A phenylalanine on a loop was the most distinctive residue of this site on the target, a restriction endonuclease from Flavobacteriaceae. A 73-residue helical minibinder was modelled around it.

Target sequence: MLSNEEIGKQLKSELEIAISEYKSSNKLKKTEKVFNKLMSYDFDEYKSDLKKKVVKKIKKKWTNPKEGINPEQKLDAILFEHEFPQEKDQKTKLYGIINWKKETITHVKVKMGFSYDFAEGLEQINGIKTQFFNPFVKKKLGKSYYENGVLITEDKALAKCFQLKGIIAIHEVFNELNNKNAFDKINKNENFHFVFGEHDDEYYLILSI

Starting binder: MEEYLRQFREAVDADDAAAGFRVVRAVGYTLSVAELDEFYARAADMLRAEGYSVRQLQQRHADYRKVAEKRQQ

Modelled complex:
Amino acid sequence: MLSNEEIGKQLKSELEIAISEYKSSNKLKKTEKVFNKLMSYDFDEYKSDLKKKVVKKIKKKWTNPKEGINPEQKLDAILFEHEFPQEKDQKTKLYGIINWKKETITHVKVKMGFSYDFAEGLEQINGIKTQFFNPFVKKKLGKSYYENGVLITEDKALAKCFQLKGIIAIHEVFNELNNKNAFDKINKNENFHFVFGEHDDEYYLILSI
Amino acid sequence: MEEYLRQFREAVDADDAAAGFRVVRAVGYTLSVAELDEFYARAADMLRAEGYSVRQLQQRHADYRKVAEKRQQ
């Protein structure tokens, strides 16, 4: 199992890859302006807000879901999933993951596979916010169209840069919260994971406990 | 249809759900309702043969069937 320090290192490595891919792509003036807005985005403010909201949600929604039906279930993961960024102030949906037949995770890019199911009361509930995408969204980047039955999405390399900078910020907050035992009340199996990803795309490891 | 099924088989064999559901999305936007129903039946058999849940596939089938129905109107 990866240590949380190694998770942080690998996420930063994935960000460097995404930045390199963006820089080697056909750069337009509009995309360079948006990239610069990402580089100047106030992640300290985002992280401060995220920390407060996660602590609150753990107490009310994630650890003992009174709207959840099965308090005996044990989670293998919590997944935060977003759609490709299309709207301002977007957020993820949260899924509790059970019965996940995962192999030893050695890299932060995880394949969830077909084995898992969603936990009762933790299916498609409100997750964490992803307003760090707002500069991308405001510039109408990421046009999509179908070509021969395949969805083509423009500016994915740049969107990946936004995603990975966001994931790193989330990892740092969750690592700090874990060091304060904030997640101890989540009913979880051994080798529990927080995972973050885009619907039908790559998923990234945020933290392992 | 057979190419889509081959691609889905490859995703199942690799235990790569993201790849599999990208095929599922493409199928939903290209095939007729009748073809879609056949794809999902055979794809479900592939998942069952591996002991995997078909729940997510069945939900996608219901959703994309509506898309295909509107396209054919």
């Amino acid at each position: 199992m990866l240590s949380n320090e190694e998770i942080g290192k690998q996420l930063k490595s994935e960000l460097e890859i995404a930045i390199s891919e963006y820089k080697s792509s056909n750069k337009l003036k509009k995309t360079e302006k948006v990239f610069n807005k990402l580089m100047s985005y106030d992640f300290d403010e985002y992280k401060s807000d995220l920390k407060k909201k996660v602590v609150k949600k753990i107490k009310k929604k994630w650890t003992n879901p009174k709207e959840g039906i099965n308090p005996e279930q044990k989670l293998d993961a919590i997944l935060f999933e977003h759609e490709f960024p299309q709207e301002k102030d977007q957020k993820t949906k949260l899924y509790g993951i059970i019965n996940w037949k995962k192999e030893t995770i050695t890299h932060v890019k995880v394949k969830m596979g077909f084995s898992y199911d969603f936990a009762e009361g933790l299916e498609q509930i409100n997750g964490i916010k992803t307003q760090f995408f707002n500069p991308f969204v405001k510039k109408k980047l990421g046009k999509s169209y179908y070509e021969n039955g395949v969805l083509i999405t423009e500016d994915k390399a740049l969107a990946k840069c936004f995603q990975l900078k966001g994931i790193i910020a989330i990892h740092e907050v969750f690592n700090e919260l874990n060091n304060k035992n904030a997640f101890d009340k989540i009913n979880k199996n051994e080798n529990f994971h927080f995972v973050f990803g885009e619907h039908d795309d790559e998923y990234y490891l945020i933290l392992s406990i | 249809m057979e190419e889509y099924l081959r691609q889905f088989r490859e995703a199942v064999d690799a235990d790569d759900a993201a790849a599999g559901f990208r095929v599922v999305r493409a199928v939903g936007y290209t095939l007729s309702v009748a073809e879609l129903d056949e794809f999902y039946a055979r794809a479900a058999d592939m998942l069952r043969a591996e002991g995997y849940s078909v729940r997510q596939l069945q939900q996608r089938h219901a959703d994309y069937r509506k898309v295909a129905e509107k396209r054919q109107q």

All structures and outcomes here were predicted by computation, and none was measured. Residues numbered above 73 belong to the target and the rest to the binder. Each variant was made from the best design so far and compared with it, and its mutations were kept only where stated.

The first variant changed alanine 11 to valine and tyrosine 52 to arginine. Ala11 had grazed the target's Phe114, while Tyr52 lay against it. The binder ended up with far worse predicted binding and could not be placed reliably. A charge replacing an aromatic neighbour of Phe114 may have been costly, though valine could also have caused crowding.

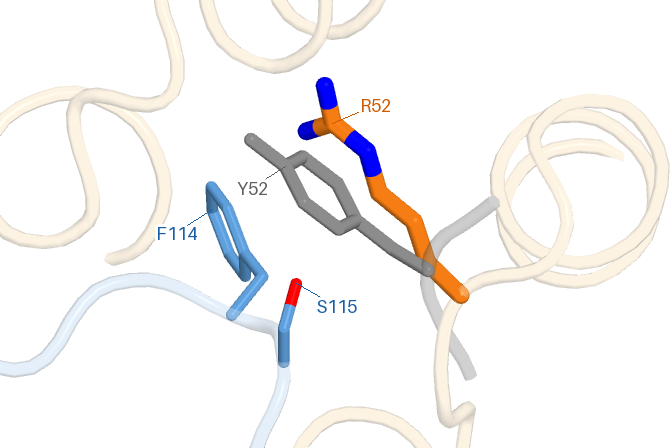
Tyrosine 52 to arginine, with the old side chain gray, the new one orange and the target's Phe114 and Ser115 blue. Here and below, any dashes link polar atoms that lie close in one sampled model; the text goes by what most predictions agree on, which may be fewer bonds.

Serine 53 to proline altered a loop residue that brushed Phe114 and Asp117, and aspartate 63 to glutamate altered one without a steady partner. The pair increased predicted affinity and was kept. Pro53 rested on Ser115, while Glu63 had no lasting contact. Proline may have stiffened the loop in a useful shape.

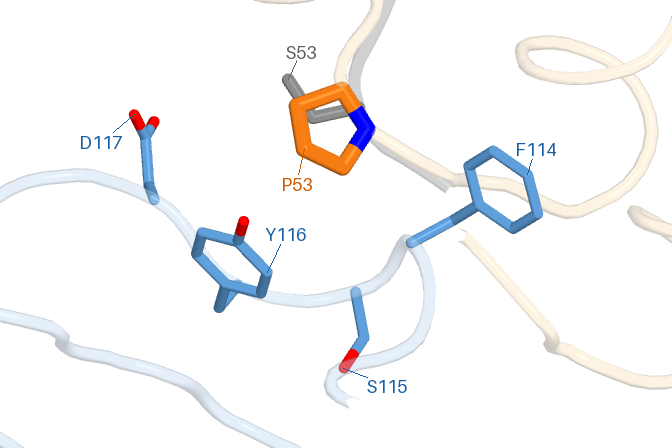
Serine 53 to proline, with the target's Phe114, Ser115 and Asp117.

Valine 12 to lysine came with aspartate 15 to isoleucine. Val12 had pressed on Phe114, and Asp15 had hydrogen-bonded to its backbone. Modelled binding was judged far worse, and no dependable complex emerged. Lysine is costly to bury and isoleucine's side chain cannot hydrogen-bond, so either could have been responsible.

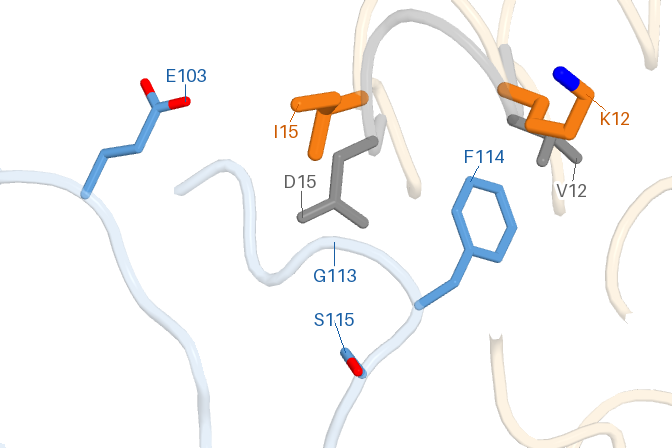
Aspartate 15 to isoleucine and valine 12 to lysine, with the target's Gly113 and Phe114.

Tyrosine 4 to phenylalanine and arginine 48 to glutamate changed helical residues that did not consistently touch the target. Calculations indicated that the pair favored complex formation, and both were carried forward. Neither new residue gained a partner, although Ala26 now met Tyr146. The contacts offered no direct explanation.

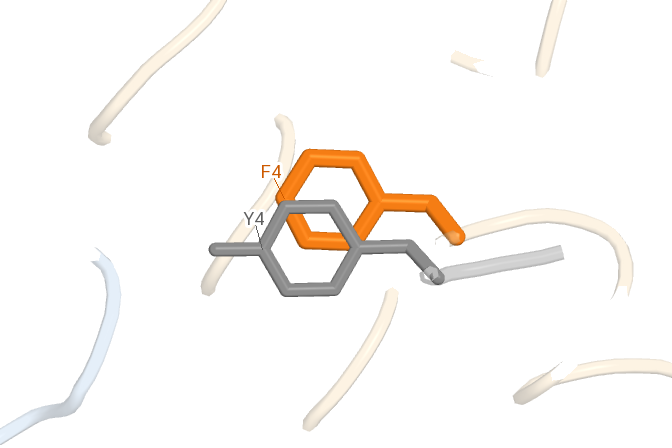
Tyrosine 4 to phenylalanine, with no target residue near enough to draw.

Aspartate 15 to serine was paired with glutamine 56 to methionine. Asp15 had bonded to the Phe114 backbone, while Gln56 lay against Tyr116 and Phe118 and hydrogen-bonded to the former. Predicted affinity was greatly reduced. Met56 kept only the packing, Ser15 made a backbone bond to Gly113 instead, and Ala17 left Phe114. The lost hydrogen bonds probably outweighed a new salt bridge from Arg22 to Asp201.

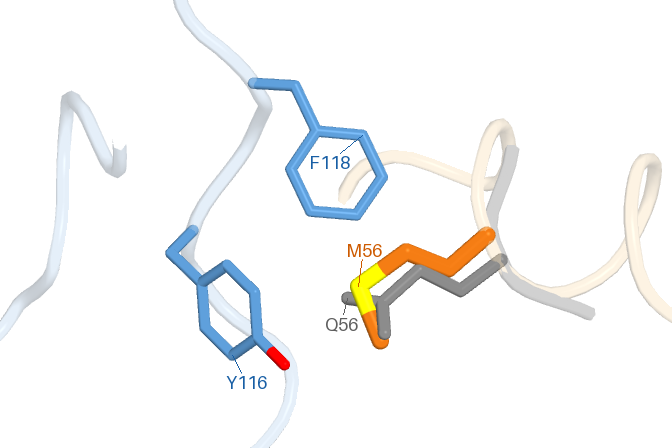
Glutamine 56 to methionine, with the target's Tyr116 and Phe118.

The binder was next changed by alanine 17 to glutamine and tyrosine 64 to serine. Ala17 had sat against Gly113 and Phe114, and Tyr64 had hydrogen-bonded to Asp200. What followed was impaired binding in the model. Gln17 added a hydrogen bond to Tyr116 and Arg25 bridged to Asp200, but Ser64 had no partner, Arg60 and Glu63 left His199, and Ala26 left Tyr146. A loosened fourth helix may have outweighed the gains.

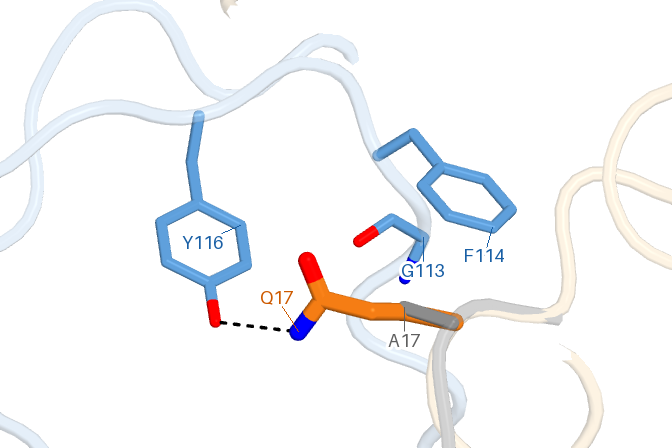
Alanine 17 to glutamine, with the target's Gly113, Phe114 and Tyr116.

Alanine 26 to valine and proline 53 to methionine replaced residues resting on Tyr146 and Ser115, respectively. Predicted binding ended up far worse, with no trustworthy placement. Valine suits helices less well than alanine, and methionine lacks proline's rigidity, so either might have disturbed the binder's shape.

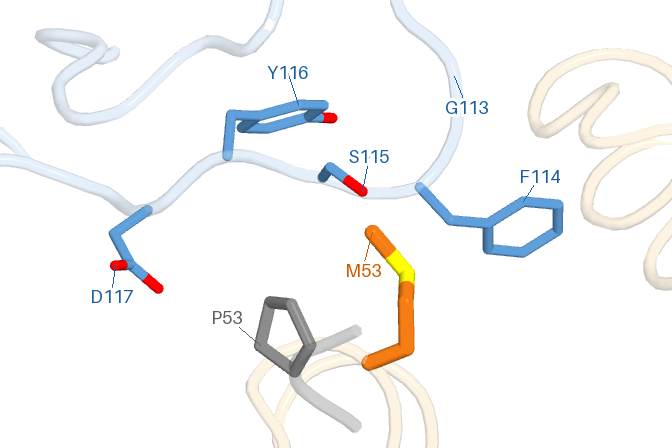
Proline 53 to methionine, with the target's Phe114, Ser115 and Asp117.

Glycine 20 to leucine and phenylalanine 21 to tryptophan enlarged neighbours in the second helix. Gly20 had skimmed Phe114, and Phe21 had touched both Phe114 and Asp200. The change sharply decreased computed affinity. Leu20 reached Phe114, but Trp21 kept only Asp200, and Phe8, Val12 and Asp15 all lost hold of Phe114. The added bulk probably displaced the target's ring from its pocket.

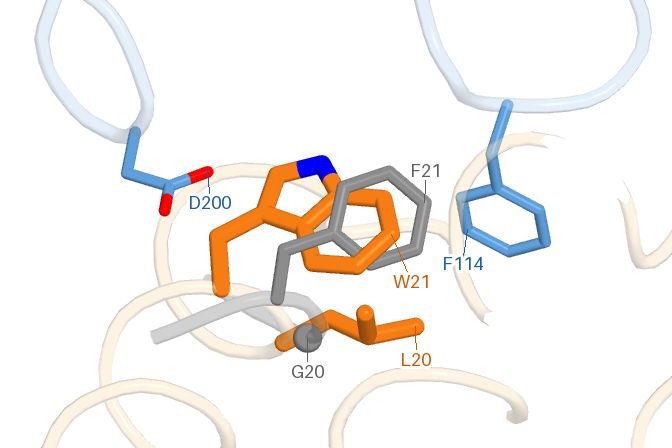
Phenylalanine 21 to tryptophan and glycine 20 to leucine, with the target's Phe114 and Asp200.

Aspartate 15 to tryptophan and leucine 47 to valine changed a hydrogen-bonding partner and a packing partner of Phe114. Modelled binding was judged far worse. Trp15 lay on Glu103 and Gly113 without the hydrogen bond, Val47 fell short of the target, and Ala17 left Phe114. New salt bridges from Arg22 to Asp201 and Glu202 apparently could not make up for the looser pocket.

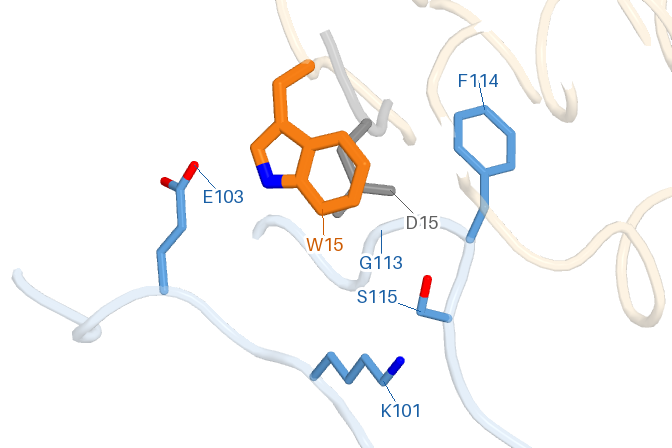
Aspartate 15 to tryptophan, with the target's Glu103, Gly113 and Phe114.

Phenylalanine 21 to glutamate came with glutamine 56 to asparagine. Phe21 had contacted Phe114 and Asp200, and Gln56 had contacted Tyr116 and Phe118. Calculations indicated that this strongly disfavored complex formation. Glu21 sat against His199 and Asp200, Asn56 kept only Phe118, and Glu63 and Tyr64 lost their hydrogen bonds. Likely causes were an acid facing Asp200 and an amide too short to reach Tyr116.

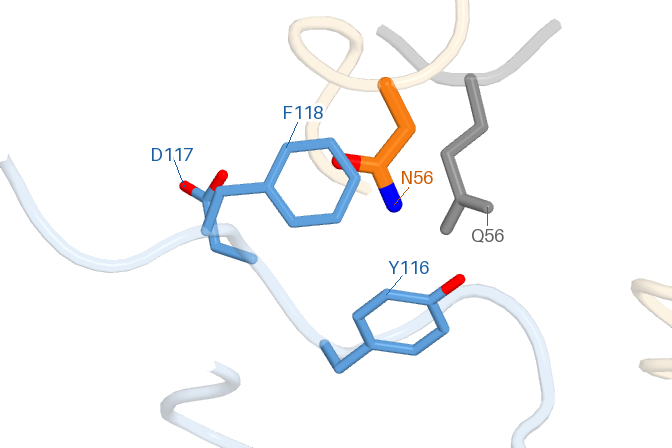
Glutamine 56 to asparagine, with the target's Tyr116, Asp117 and Phe118.

Tyrosine 52 to phenylalanine accompanied glutamine 59 to arginine. Tyr52 had leaned on Phe114 and Ser115, and Gln59 had hydrogen-bonded to Glu123. Expected affinity was reduced. Phe52 kept both contacts, and Arg59 bridged to Glu123, touched Phe118 and bonded to Gln124, while Arg60 left His199. These contacts did not readily explain the decline.

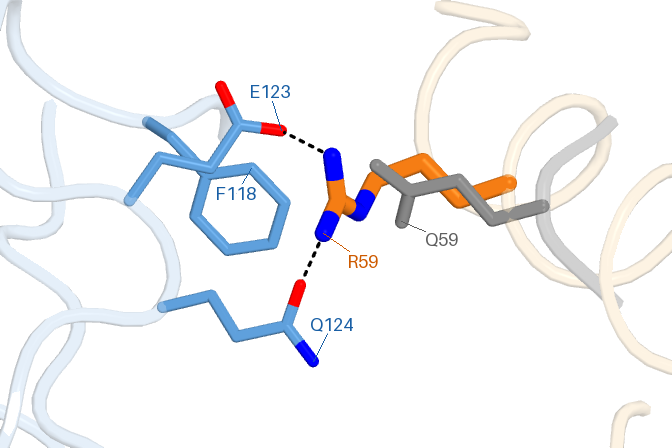
Glutamine 59 to arginine, with the target's Phe118, Glu123 and Gln124.

The binder was then changed by aspartate 15 to asparagine, at the bond to the Phe114 backbone, and tyrosine 40 to valine, which replaced a residue with no regular target contact. Enhanced binding followed in the prediction, and both mutations were kept. Asn15 preserved the bond. Arg25 replaced Ala26 against Tyr146, Thr30 met Asn148, and Arg55 met Phe118. Position 15 seemed to need the hydrogen bond more than the charge, though neither mutation could be credited alone.

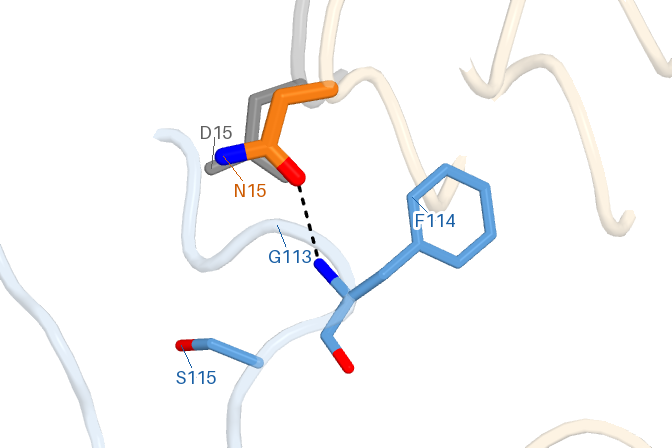
Aspartate 15 to asparagine, with the target's Gly113, Phe114 and Ser115.

Arginine 25 to aspartate was combined with glutamine 59 to arginine. Arg25 had lain along Tyr146 and Gly149, bonding to the latter's backbone, and Gln59 now rested on Phe118. The binder ended up with far weaker predicted binding. Arg59 bridged to Glu123, but Asp25 sat near Asp200, suggesting repulsion. Thr30 left Asn148, Arg55 left Phe118, and Gln56 lost its bond to the Tyr116 backbone.

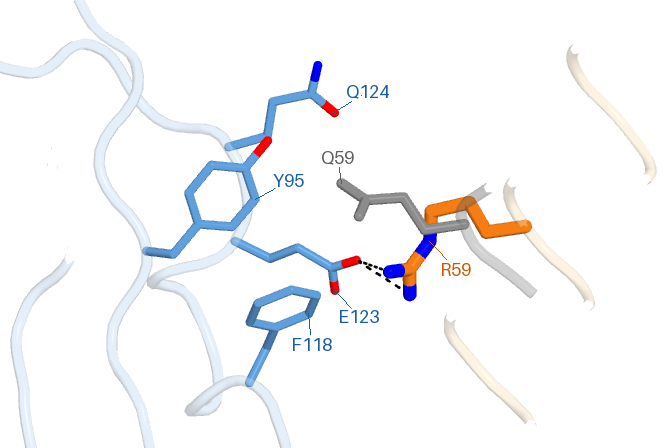
Glutamine 59 to arginine, with the target's Tyr95, Phe118, Glu123 and Gln124.

Alanine 17 to glutamine was tried with arginine 22 to histidine. Ala17 had touched Gly113 and Phe114, and Arg22 had bonded to the Asp200 backbone. The pair decreased computed affinity. His22 kept that bond and Gln17 again reached Tyr116, but Phe21 left Phe114, and Thr30 and Arg55 lost packing contacts. Both Gln17 variants fared worse, suggesting that this position suited a small residue.

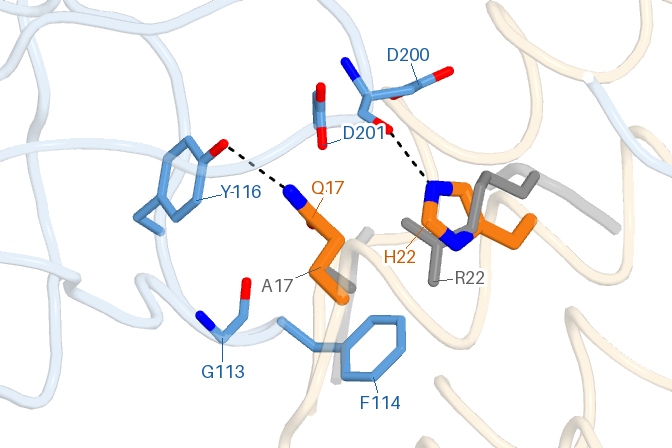
Alanine 17 to glutamine and arginine 22 to histidine, with the target's Phe114, Tyr116 and Asp200.

Phenylalanine 8 to tyrosine and tyrosine 64 to alanine replaced a ring against Phe114 and a hydrogen-bond partner of Asp200. Modelled binding was judged worse. Tyr8 only grazed Phe114, Ala64 had no partner, and Thr30 and Gln59 lost their packing, although Arg25 bridged to Asp200. Either a hydroxyl in the nonpolar pocket or the missing bond could have accounted for this.

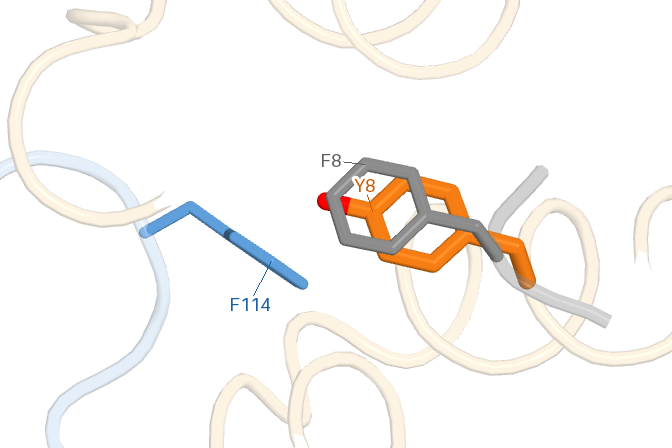
Phenylalanine 8 to tyrosine, with the target's Phe114.

The best design overall carried tyrosine 4 to phenylalanine, aspartate 15 to asparagine, tyrosine 40 to valine, arginine 48 to glutamate, serine 53 to proline and aspartate 63 to glutamate. It was predicted to bind far better than the start, with a confidently modelled interface.

Final binder: MEEFLRQFREAVDANDAAAGFRVVRAVGYTLSVAELDEFVARAADMLEAEGYPVRQLQQRHAEYRKVAEKRQQ

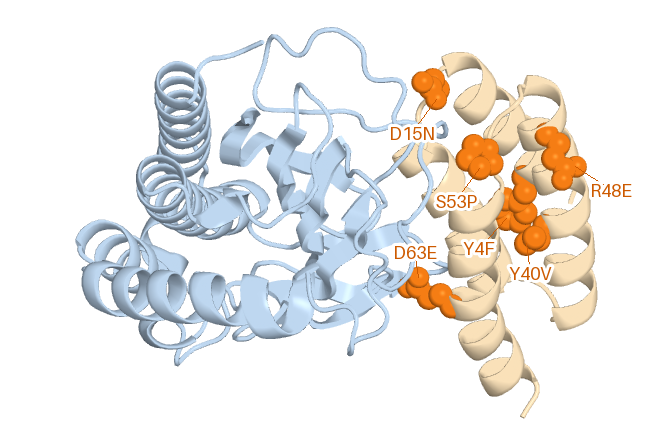
The final complex, with the target pale blue, the binder pale orange and side chains that differ from the start as orange spheres.

Above all, the predictions favored a snug, largely nonpolar pocket for the target's Phe114, formed by binder residues Phe8, Val12, Ala17, Phe21, Leu47 and Tyr52, with Gly20 leaving room. They favored asparagine or aspartate at position 15 to bond to the Phe114 backbone, Pro53 against Ser115, and Gln56 reaching Tyr116 and Phe118. Around this core, the preferred design placed Arg25 and Tyr29 on Tyr146, paired Arg55 with Glu123, and met Asp200 with Arg22, Arg60 and Tyr64. Because mutations came in pairs, individual preferences remained inferences. The predictions disfavored variants that put charge, extra bulk or gaps in the pocket, brought acids near Asp200, installed arginine at 59, or gave up the hydrogen bonds at 15, 56 or 64, even when new salt bridges formed elsewhere.